# Side-chain replacements in a minibinder against RimI

The target is RimI from Pseudomonadota, the enzyme that acetylates ribosomal protein S18. The site combines a helical surface, which carries tryptophans and small nonpolar residues, with neighbouring strands and loops.

Target sequence: MTLRPATDSDRAALFDLHRTVFHSHIEKIWGWNESWQLSHFAAEFACAATSVIEADGQIVGYVQILDQEDRIYVQNIAVSQEFQRKGIGTRILKKLQLNAAARNVPVQLGVFRTNTLAQRLYESLGFRRTGETTTHIEMSWAAN

Starting binder, 63 residues: SEERQKEYFAYLFPKLIRIAELKLSKDKVDELKDAFKKSKDAEEKKKVVKLAIFFLEEAAKNQ

Co-folded model of the target and the binder:
């Protein structure tokens, strides 16, 4: 599996992936509004560093990272359902943890309260809860 | 519902602000944060989220 920068030609495929991975969670919490999902995804895609996850010549996921002075923030990470149990998310997160450790900063993220599989994955990688909102659990990992 | 819509925009706004802090001037970020803090209903929150998206899209054109 490899990472590459996203280009404009990837946008539609990555939005389809976003919809597939997040639709059930968003529908359950607020209801799915296609127009609003397209609008905010487009803004994030245009402005945040988006990387495409590829395996065997096909797009299997994407990750959006905000590389800040005092932290690495995982804005979004999504892996297709076909590939979710193949350790792709773990490999991406471990790469981010190595980068963060080299810079002596934490890796931080938020995860839907309803997404217990992702929560368990993050905990298994050493992330701990640092807060919560009505809809999300905030988590952080630091090397020390 | 009005409650769900308010919560939806309250979820979107921090996500956009995290990017805005990297891509927009401090003045624009402060304007967005102040406007969202003052917003009371879903319609007002929606307008602030639209403004954040507009600022980010404009910033992307100038890269």
């Amino acid at each position: 599996m490899t990472l590459r920068p996203a280009t404009d030609s990837d946008r539609a495929a990555l939005f389809d992936l976003h919809r597939t991975v997040f639709h059930s969670h968003i529908e359950k919490i607020w209801g799915w509004n296609e127009s609003w999902q397209l609008s905010h995804f487009a803004a994030e895609f245009a402005c945040a560093a988006t990387s495409v996850i590829e395996a065997d010549g096909q797009i299997v996921g994407y990750v959006q990272i905000l590389d800040q002075e005092d932290r690495i923030y995982v804005q979004n990470i999504a892996v297709s359902q076909e590939f979710q149990r193949k350790g792709i998310g773990t490999r991406i997160l471990k790469k981010l943890q190595l980068n963060a450790a080299a810079r002596n900063v934490p890796v931080q993220l938020g995860v839907f309260r309803t997404n217990t599989l992702a929560q368990r994955l993050y905990e298994s990688l050493g992330f701990r809860r640092t807060g919560e909102t009505t809809t999300h659990i905030e988590m952080s990992w630091a090397a020390n | 519902s009005e409650e769900r819509q308010k919560e939806y925009f309250a979820y979107l706004f921090p996500k956009l602000i995290r990017i805005a802090e990297l891509k927009l001037s401090k003045d624009k970020v402060d304007e967005l944060k102040d406007a969202f803090k003052k917003s009371k209903d879903a319609e007002e929150k929606k307008k602030v989220v639209k403004l954040a998206i507009f600022f980010l899209e404009e910033a992307a054109k100038n890269q």

Helix 1 of the binder runs from target Trp30 and Trp36 to a polar cluster formed by target Glu44, Gln75 and Asn76. Helix 3 follows the target from Trp36 to Cys47. Each variant is built from, and compared with, the best design so far, called the baseline. Nothing here is measured: all structures and effects on binding are predicted by a model.

## 1. Binder positions 8 and 56

When glutamine in place of Tyr8 and phenylalanine in place of Leu56 enter the starting design, predicted binding is greatly weakened. Gln8 still touches target Trp30 but lacks the tyrosine's packing against Trp36 and hydrogen bond to Gln37. Phe56 keeps the contact with target Cys47, while binder Ala60 leaves target Ala46. Losing the tyrosine is a plausible cause, but the two replacements are not separated. Neither is kept.

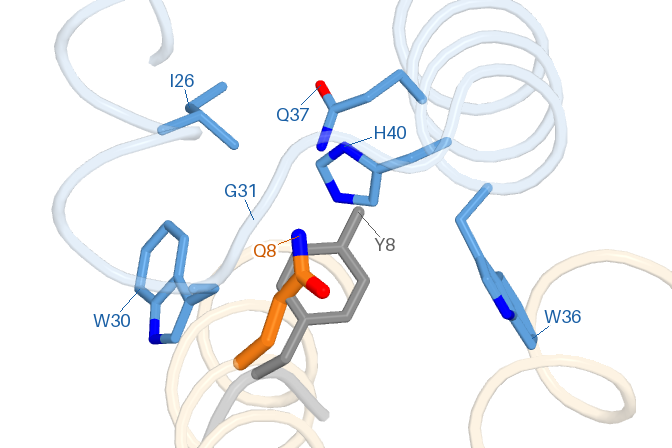
Glutamine (orange) in place of binder Tyr8 (gray), with target residues including Trp30, Trp36 and Gln37 in blue. Throughout, dashed lines are the polar contacts of just the one model drawn; only those that persist from model to model count as bonds in the text.

## 2. Binder position 18

Given tyrosine in place of Arg18, the binder will likely bind far worse. Arginine lies against target Leu66 and Tyr73 and hydrogen-bonds to Gln75, whereas the ring retains only Tyr73. This surface appears to suit a long, flexible side chain with a polar tip, and Arg18 stays.

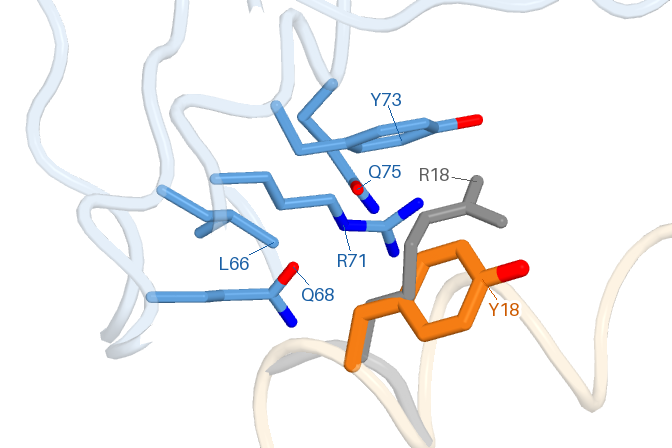
Tyrosine in place of binder Arg18, with target Leu66, Tyr73 and Gln75.

## 3. Binder position 7

Alanine in place of Glu7 yields a binder predicted to match the baseline. Both residues merely graze target Trp30, so little seems at stake. Binder Arg4 gains a hydrogen bond to the backbone of target Glu27 without evident benefit, and the baseline stands.

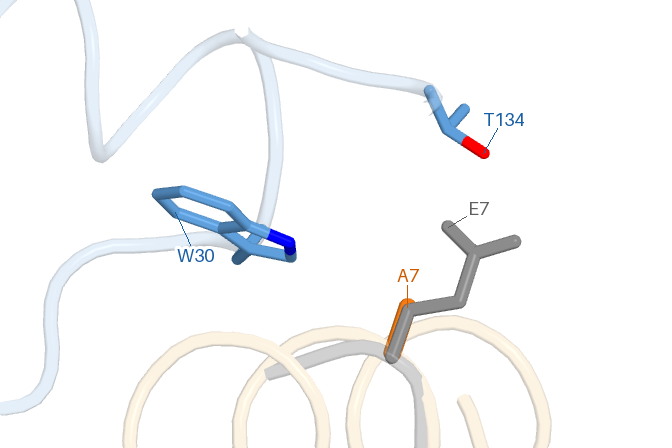
Alanine in place of binder Glu7, with target Trp30 and Thr134.

## 4. Binder position 11

With valine in place of Tyr11, the target is expected to be bound less well than by the baseline. Tyrosine spans target Trp30 and His136, but the short, branched valine reaches only Trp30. New contacts from binder Glu7 to target Trp30, Thr134 and Thr135 apparently cannot make up for the ring. Tyr11 is retained.

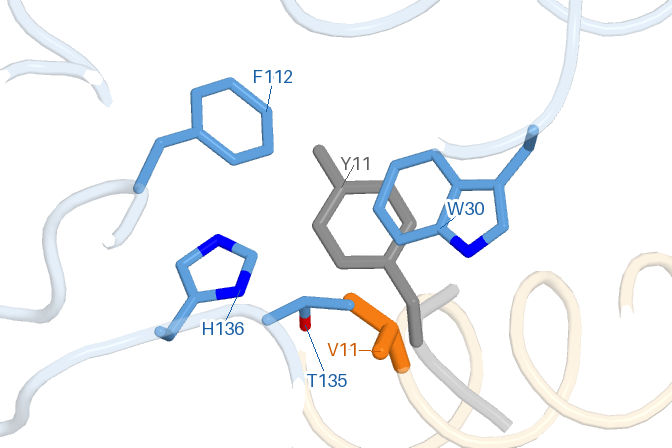
Valine in place of binder Tyr11, with target Trp30, Phe112 and His136.

## 5. Binder position 57

The modelled interaction benefits from leucine in place of Glu57. The glutamate has no stable partner on the target, while leucine rests on target Ala43. Nearby, binder Leu56 also reaches target Ala43, and binder Ile53 meets target Trp36. A medium-sized nonpolar side chain probably suits this alanine-rich surface better than a charge does. This variant becomes the baseline.

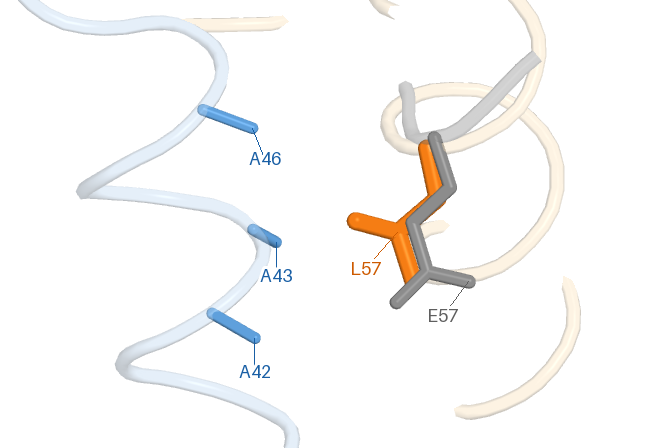
Leucine in place of binder Glu57, with target Ala42, Ala43 and Ala46.

## 6. Binder position 11

With phenylalanine in place of Tyr11, predicted binding holds steady. The ring still spans target Trp30 and His136, although it loses the contact that tyrosine makes with target Phe112 in this baseline. Set beside the valine result, this suggests that the ring matters and the hydroxyl is dispensable. The baseline is unchanged.

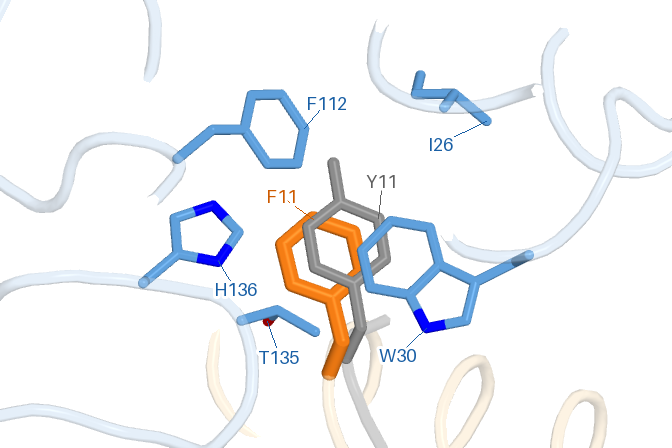
Phenylalanine in place of binder Tyr11, with target Trp30, Phe112 and His136.

## 7. Binder positions 4 and 16

When lysine in place of Arg4 and alanine in place of Leu16 are introduced, computed binding is essentially unchanged. Lys4 gives up hydrogen bonds to the backbone of target Glu27 and Ile29, along with close packing against Trp30. Ala16 hardly reaches target His40, but binder Leu12 and Ile53 gain contacts with that histidine, perhaps compensating. The pair is not adopted.

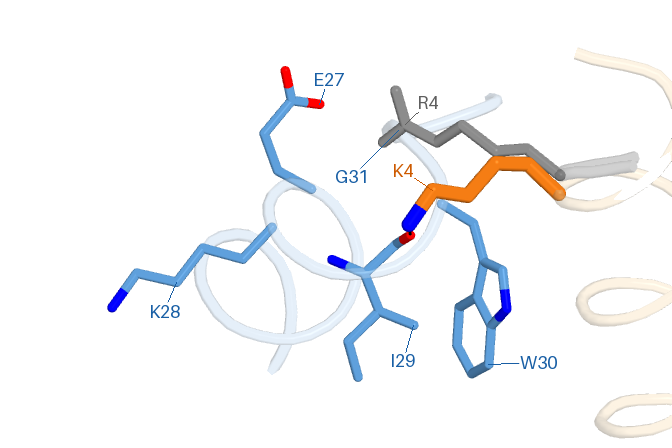
Lysine in place of binder Arg4, with target Glu27, Ile29 and Trp30.

## 8. Binder position 16

If the binder is given asparagine in place of Leu16, it will likely bind much more weakly. Leucine lies against target His40, but the variant cannot be placed reliably, so its contacts are unknown. Because alanine is tolerated in variant 7, lost bulk is an unlikely explanation; asparagine's polarity or low helix propensity may be responsible. The replacement is discarded.

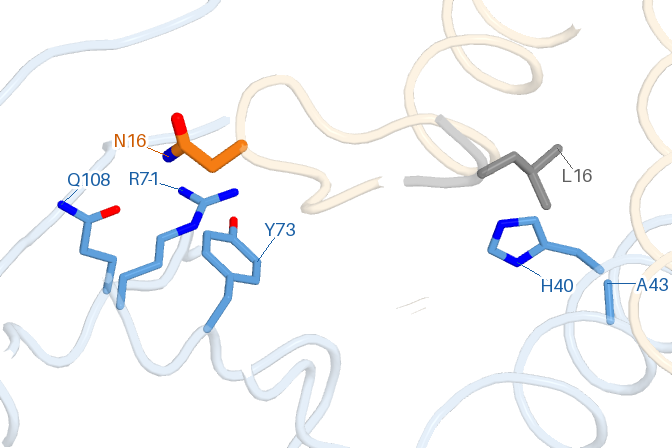
Asparagine in place of binder Leu16, overlaid on the baseline's pose, with target His40 and Ala43.

## 9. Binder positions 16 and 19

Alanine in place of Leu16 and leucine in place of Ile19 together yield a binder predicted to be tighter. Leu19 keeps target Glu44, Cys47 and Leu66, loses Gln75, and adds Ala43 and Ala48. Ala16 again draws back from target His40 as binder Ile53 moves onto it. Leucine may fit this pocket better, though this variant alone cannot divide the credit. Both replacements are carried forward.

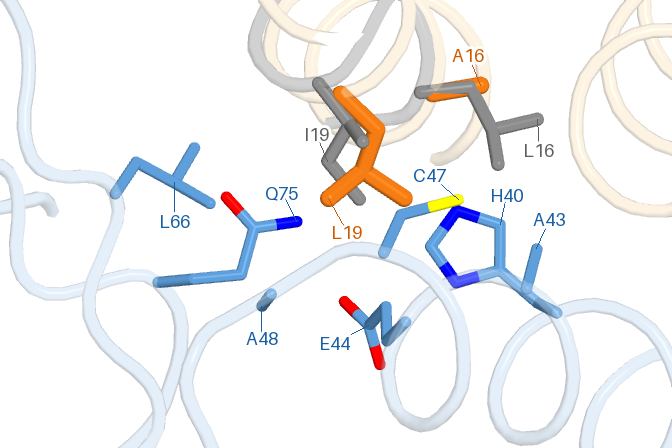
Alanine in place of binder Leu16 and leucine in place of Ile19, with target His40, Ala43, Cys47, Ala48 and Leu66.

## 10. Binder position 57

With tryptophan in place of Leu57, the target is expected to be bound far worse. Leu57 rests on target Ala42 in the current baseline; tryptophan does too, but binder Ile53 loses target Ser39. These modest changes do not explain so large a decline, although the bulky ring may hinder close seating of helix 3. Leu57 stays.

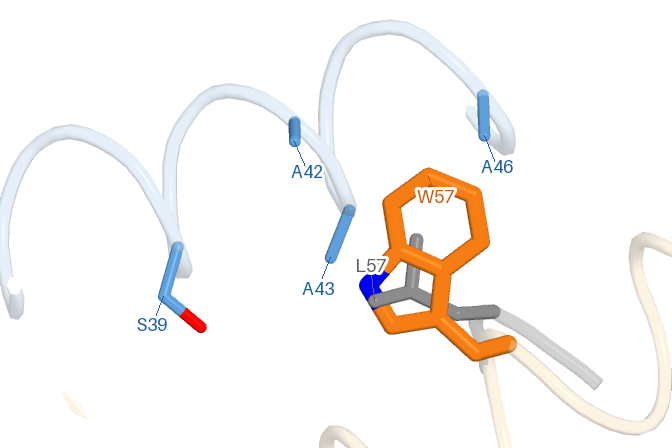
Tryptophan in place of binder Leu57, with target Ser39, Ala42, Ala43 and Ala46.

## 11. Binder position 19

The modelled interaction suffers with isoleucine in place of Leu19. Contacts with target Glu44, Cys47 and Leu66 persist, but that with Ala43 disappears. Since binder Ala16 remains, this reversal isolates position 19 and supports leucine as a source of the gain in variant 9. The two side chains are isomers, so the preference probably reflects where they branch. Leu19 is kept.

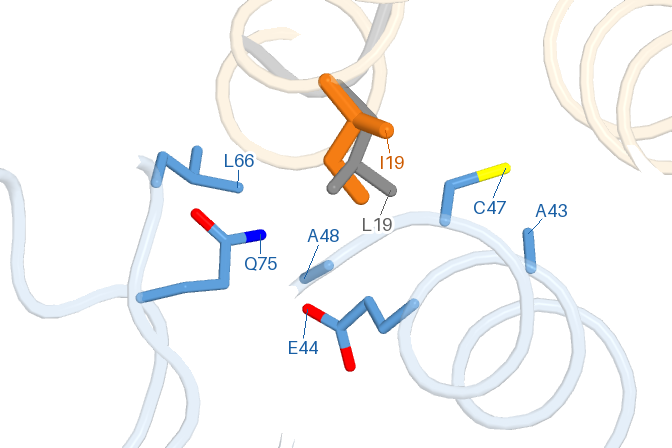
Isoleucine in place of binder Leu19, with target Ala43, Glu44, Cys47 and Leu66.

## 12. Binder position 14

With arginine in place of Pro14, predicted binding improves. Proline makes no lasting contact, whereas arginine reaches Thr133 in a target loop. Binder Leu12 and Ala60 also gain target Trp36 and Ala46, respectively, while binder Leu22 loses target Gln68. The benefit could come from the added reach, from ridding helix 1 of a proline, or both. Arg14 joins the baseline.

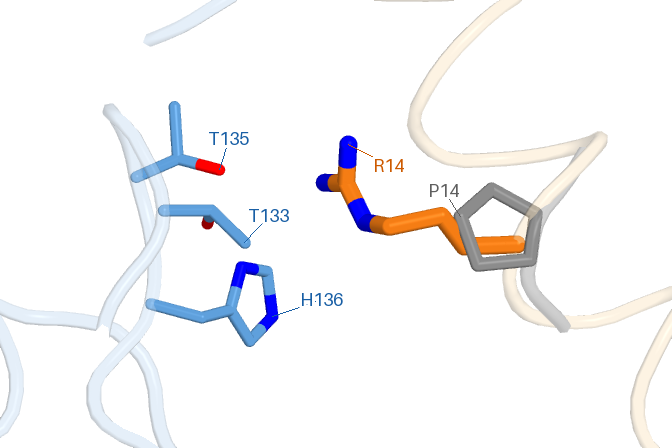
Arginine in place of binder Pro14, with target Thr133, Thr135 and His136.

## 13. Binder position 4

When tyrosine is introduced in place of Arg4, computed binding stays about the same. Arginine lies against target Trp30, while tyrosine only brushes Ile29 and Trp30. The ring appears to find no useful stacking at this edge of the site and is not adopted.

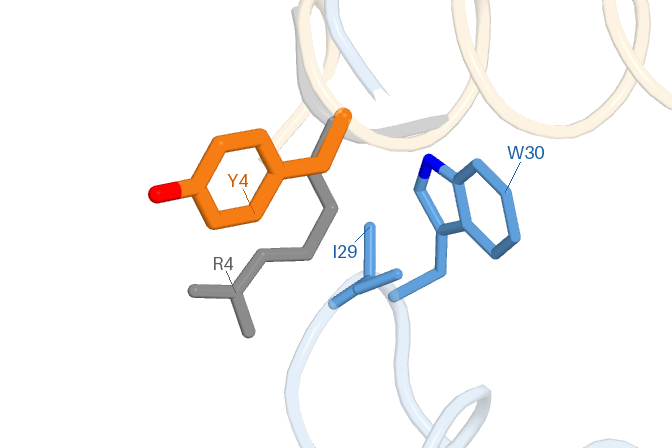
Tyrosine in place of binder Arg4, with target Ile29 and Trp30.

## 14. Binder position 4

Given lysine in place of Arg4, the binder will likely bind no differently. Lysine makes only glancing contact with target Ile29 and Trp30, and binder Glu7 settles against that tryptophan. The arginine's packing thus seems dispensable, and the baseline stands.

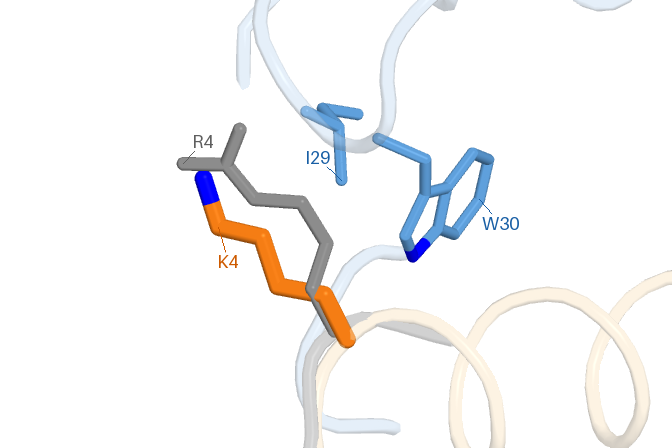
Lysine in place of binder Arg4, with target Ile29 and Trp30.

## 15. Binder positions 4 and 15

Lysine in place of Arg4 and arginine in place of Lys15 yield a binder predicted to equal the baseline. Lys4 behaves as before. Arg15 reproduces the packing against target His40, the salt bridge to Glu44 and the hydrogen bonds to Gln75 and Asn76. Either long, positively charged side chain appears to satisfy this cluster. Neither replacement is carried forward.

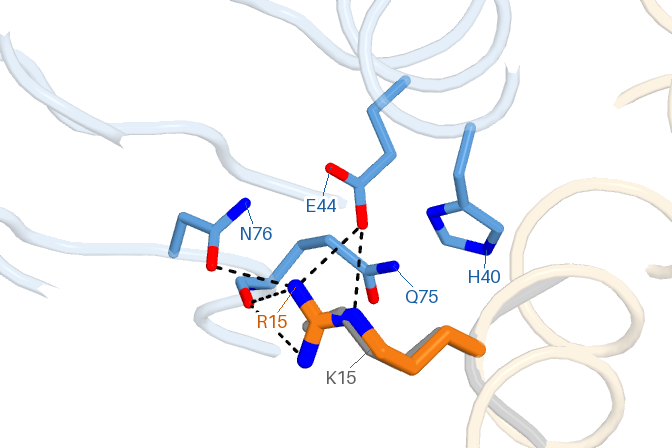
Arginine in place of binder Lys15, with target His40, Glu44, Gln75 and Asn76.

## 16. Binder position 23

With asparagine in place of Lys23, the target is expected to be bound as well as by the baseline. Asparagine keeps the contact with target Cys47 and adds a hydrogen bond to its backbone, while binder Arg18 loses target Leu66. The new bond may simply replace one to water. Lys23 remains.

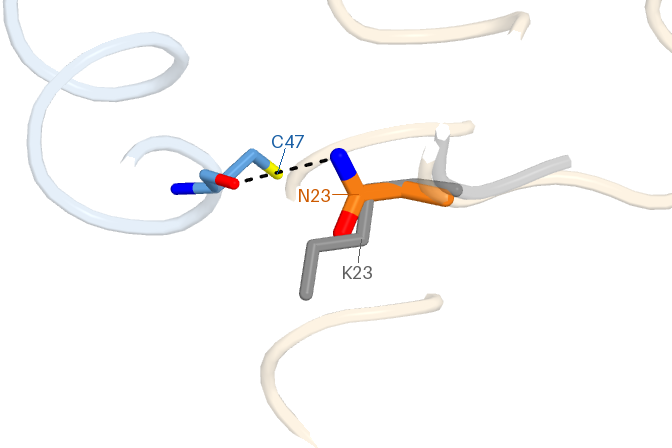
Asparagine in place of binder Lys23, with target Cys47.

## 17. Binder position 22

The modelled interaction is essentially unaffected by valine in place of Leu22. Valine retains target Leu66 and adds Gln68, but binder Arg18 and Leu19 lose target Leu66 and Ala48, respectively. These shifts may offset one another, and the baseline is unchanged.

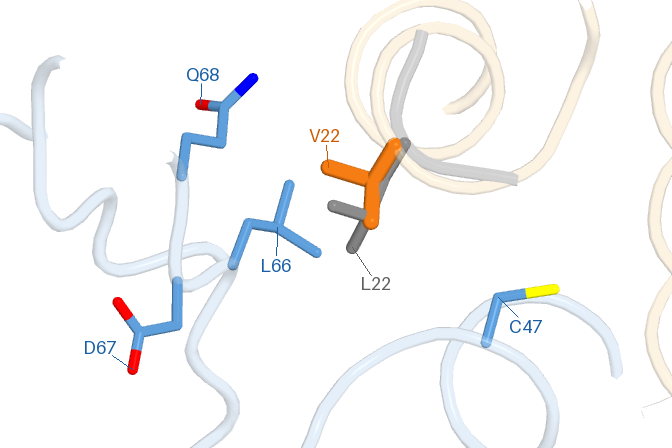
Valine in place of binder Leu22, with target Leu66 and Gln68.

## 18. Binder positions 5 and 31

With arginine in place of Gln5 and serine in place of Glu31, predicted binding holds steady. Gln5 only skims target Trp30, and arginine finds no stable partner. Position 31, on helix 2, has no persistent target contact with either side chain. Both positions seem peripheral, and neither replacement is kept.

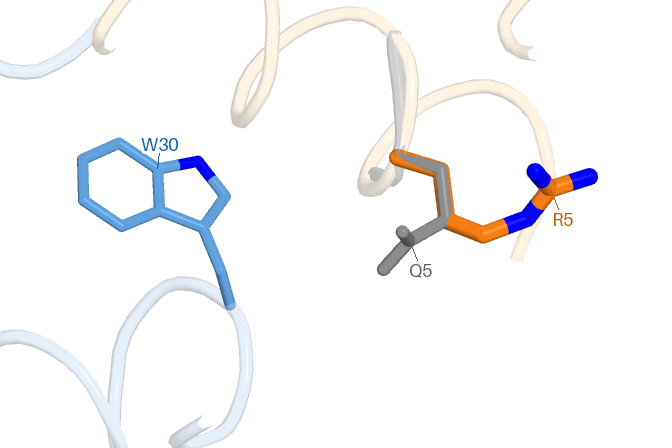
Arginine in place of binder Gln5, with target Trp30.

## 19. Binder position 23

When valine is introduced in place of Lys23, computed binding is essentially unchanged. Valine touches target Cys47, as lysine and asparagine do, suggesting that this contact needs neither charge nor a hydrogen bond. The baseline stands.

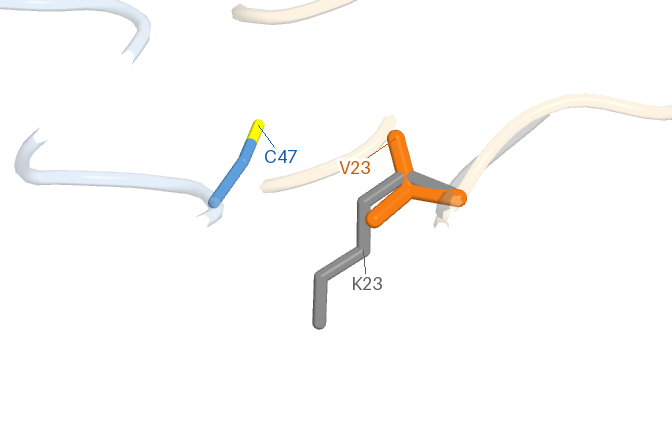
Valine in place of binder Lys23, with target Cys47.

## The best design and what the target favors

Variant 12 is the best design overall. It carries arginine in place of Pro14, alanine in place of Leu16, leucine in place of Ile19 and leucine in place of Glu57. It is predicted to bind far better than the starting design, and its interface is modelled with confidence.

Final sequence: SEERQKEYFAYLFRKAIRLAELKLSKDKVDELKDAFKKSKDAEEKKKVVKLAIFFLLEAAKNQ

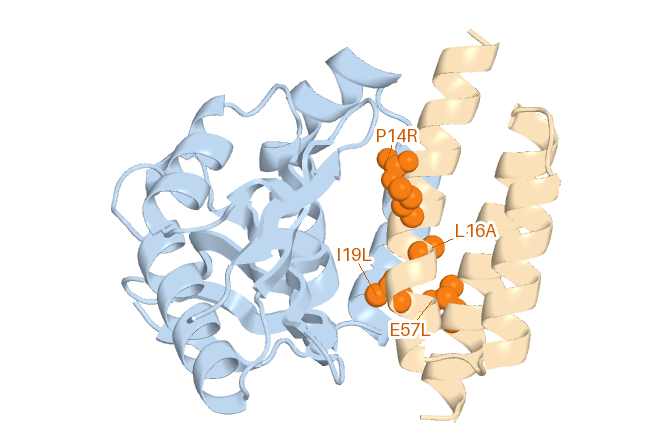
The final complex, with the target in pale blue, the binder in pale orange and the side chains that differ from the start as orange spheres.

On helix 1, the predictions favor an aromatic ring at position 11, tyrosine or phenylalanine, spanning target Trp30 and His136. They probably also favor tyrosine at position 8 against target Trp30 and Trp36, though that evidence comes from a paired replacement. The polar part of the site suits lysine or arginine at position 15, facing target Glu44, and arginine at 18, reaching target Gln75. Leucine is preferred to isoleucine at position 19, and arginine to proline at 14. On helix 3, binder Lys46, Val49, Lys50 and Ile53 cover target Trp36 but are untested, while leucine is the best residue tried at position 57, against the target's alanines.

The predictions argue against valine at binder position 11, asparagine at 16, tyrosine at 18 and tryptophan at 57. Binder positions 4, 5, 7, 22, 23 and 31 tolerate the replacements tried but gain nothing from them. Overall, the modelled interface favors aromatic rings beside the target's tryptophans, long basic side chains at its polar cluster, and aliphatic side chains of moderate size along its alanine-rich helix.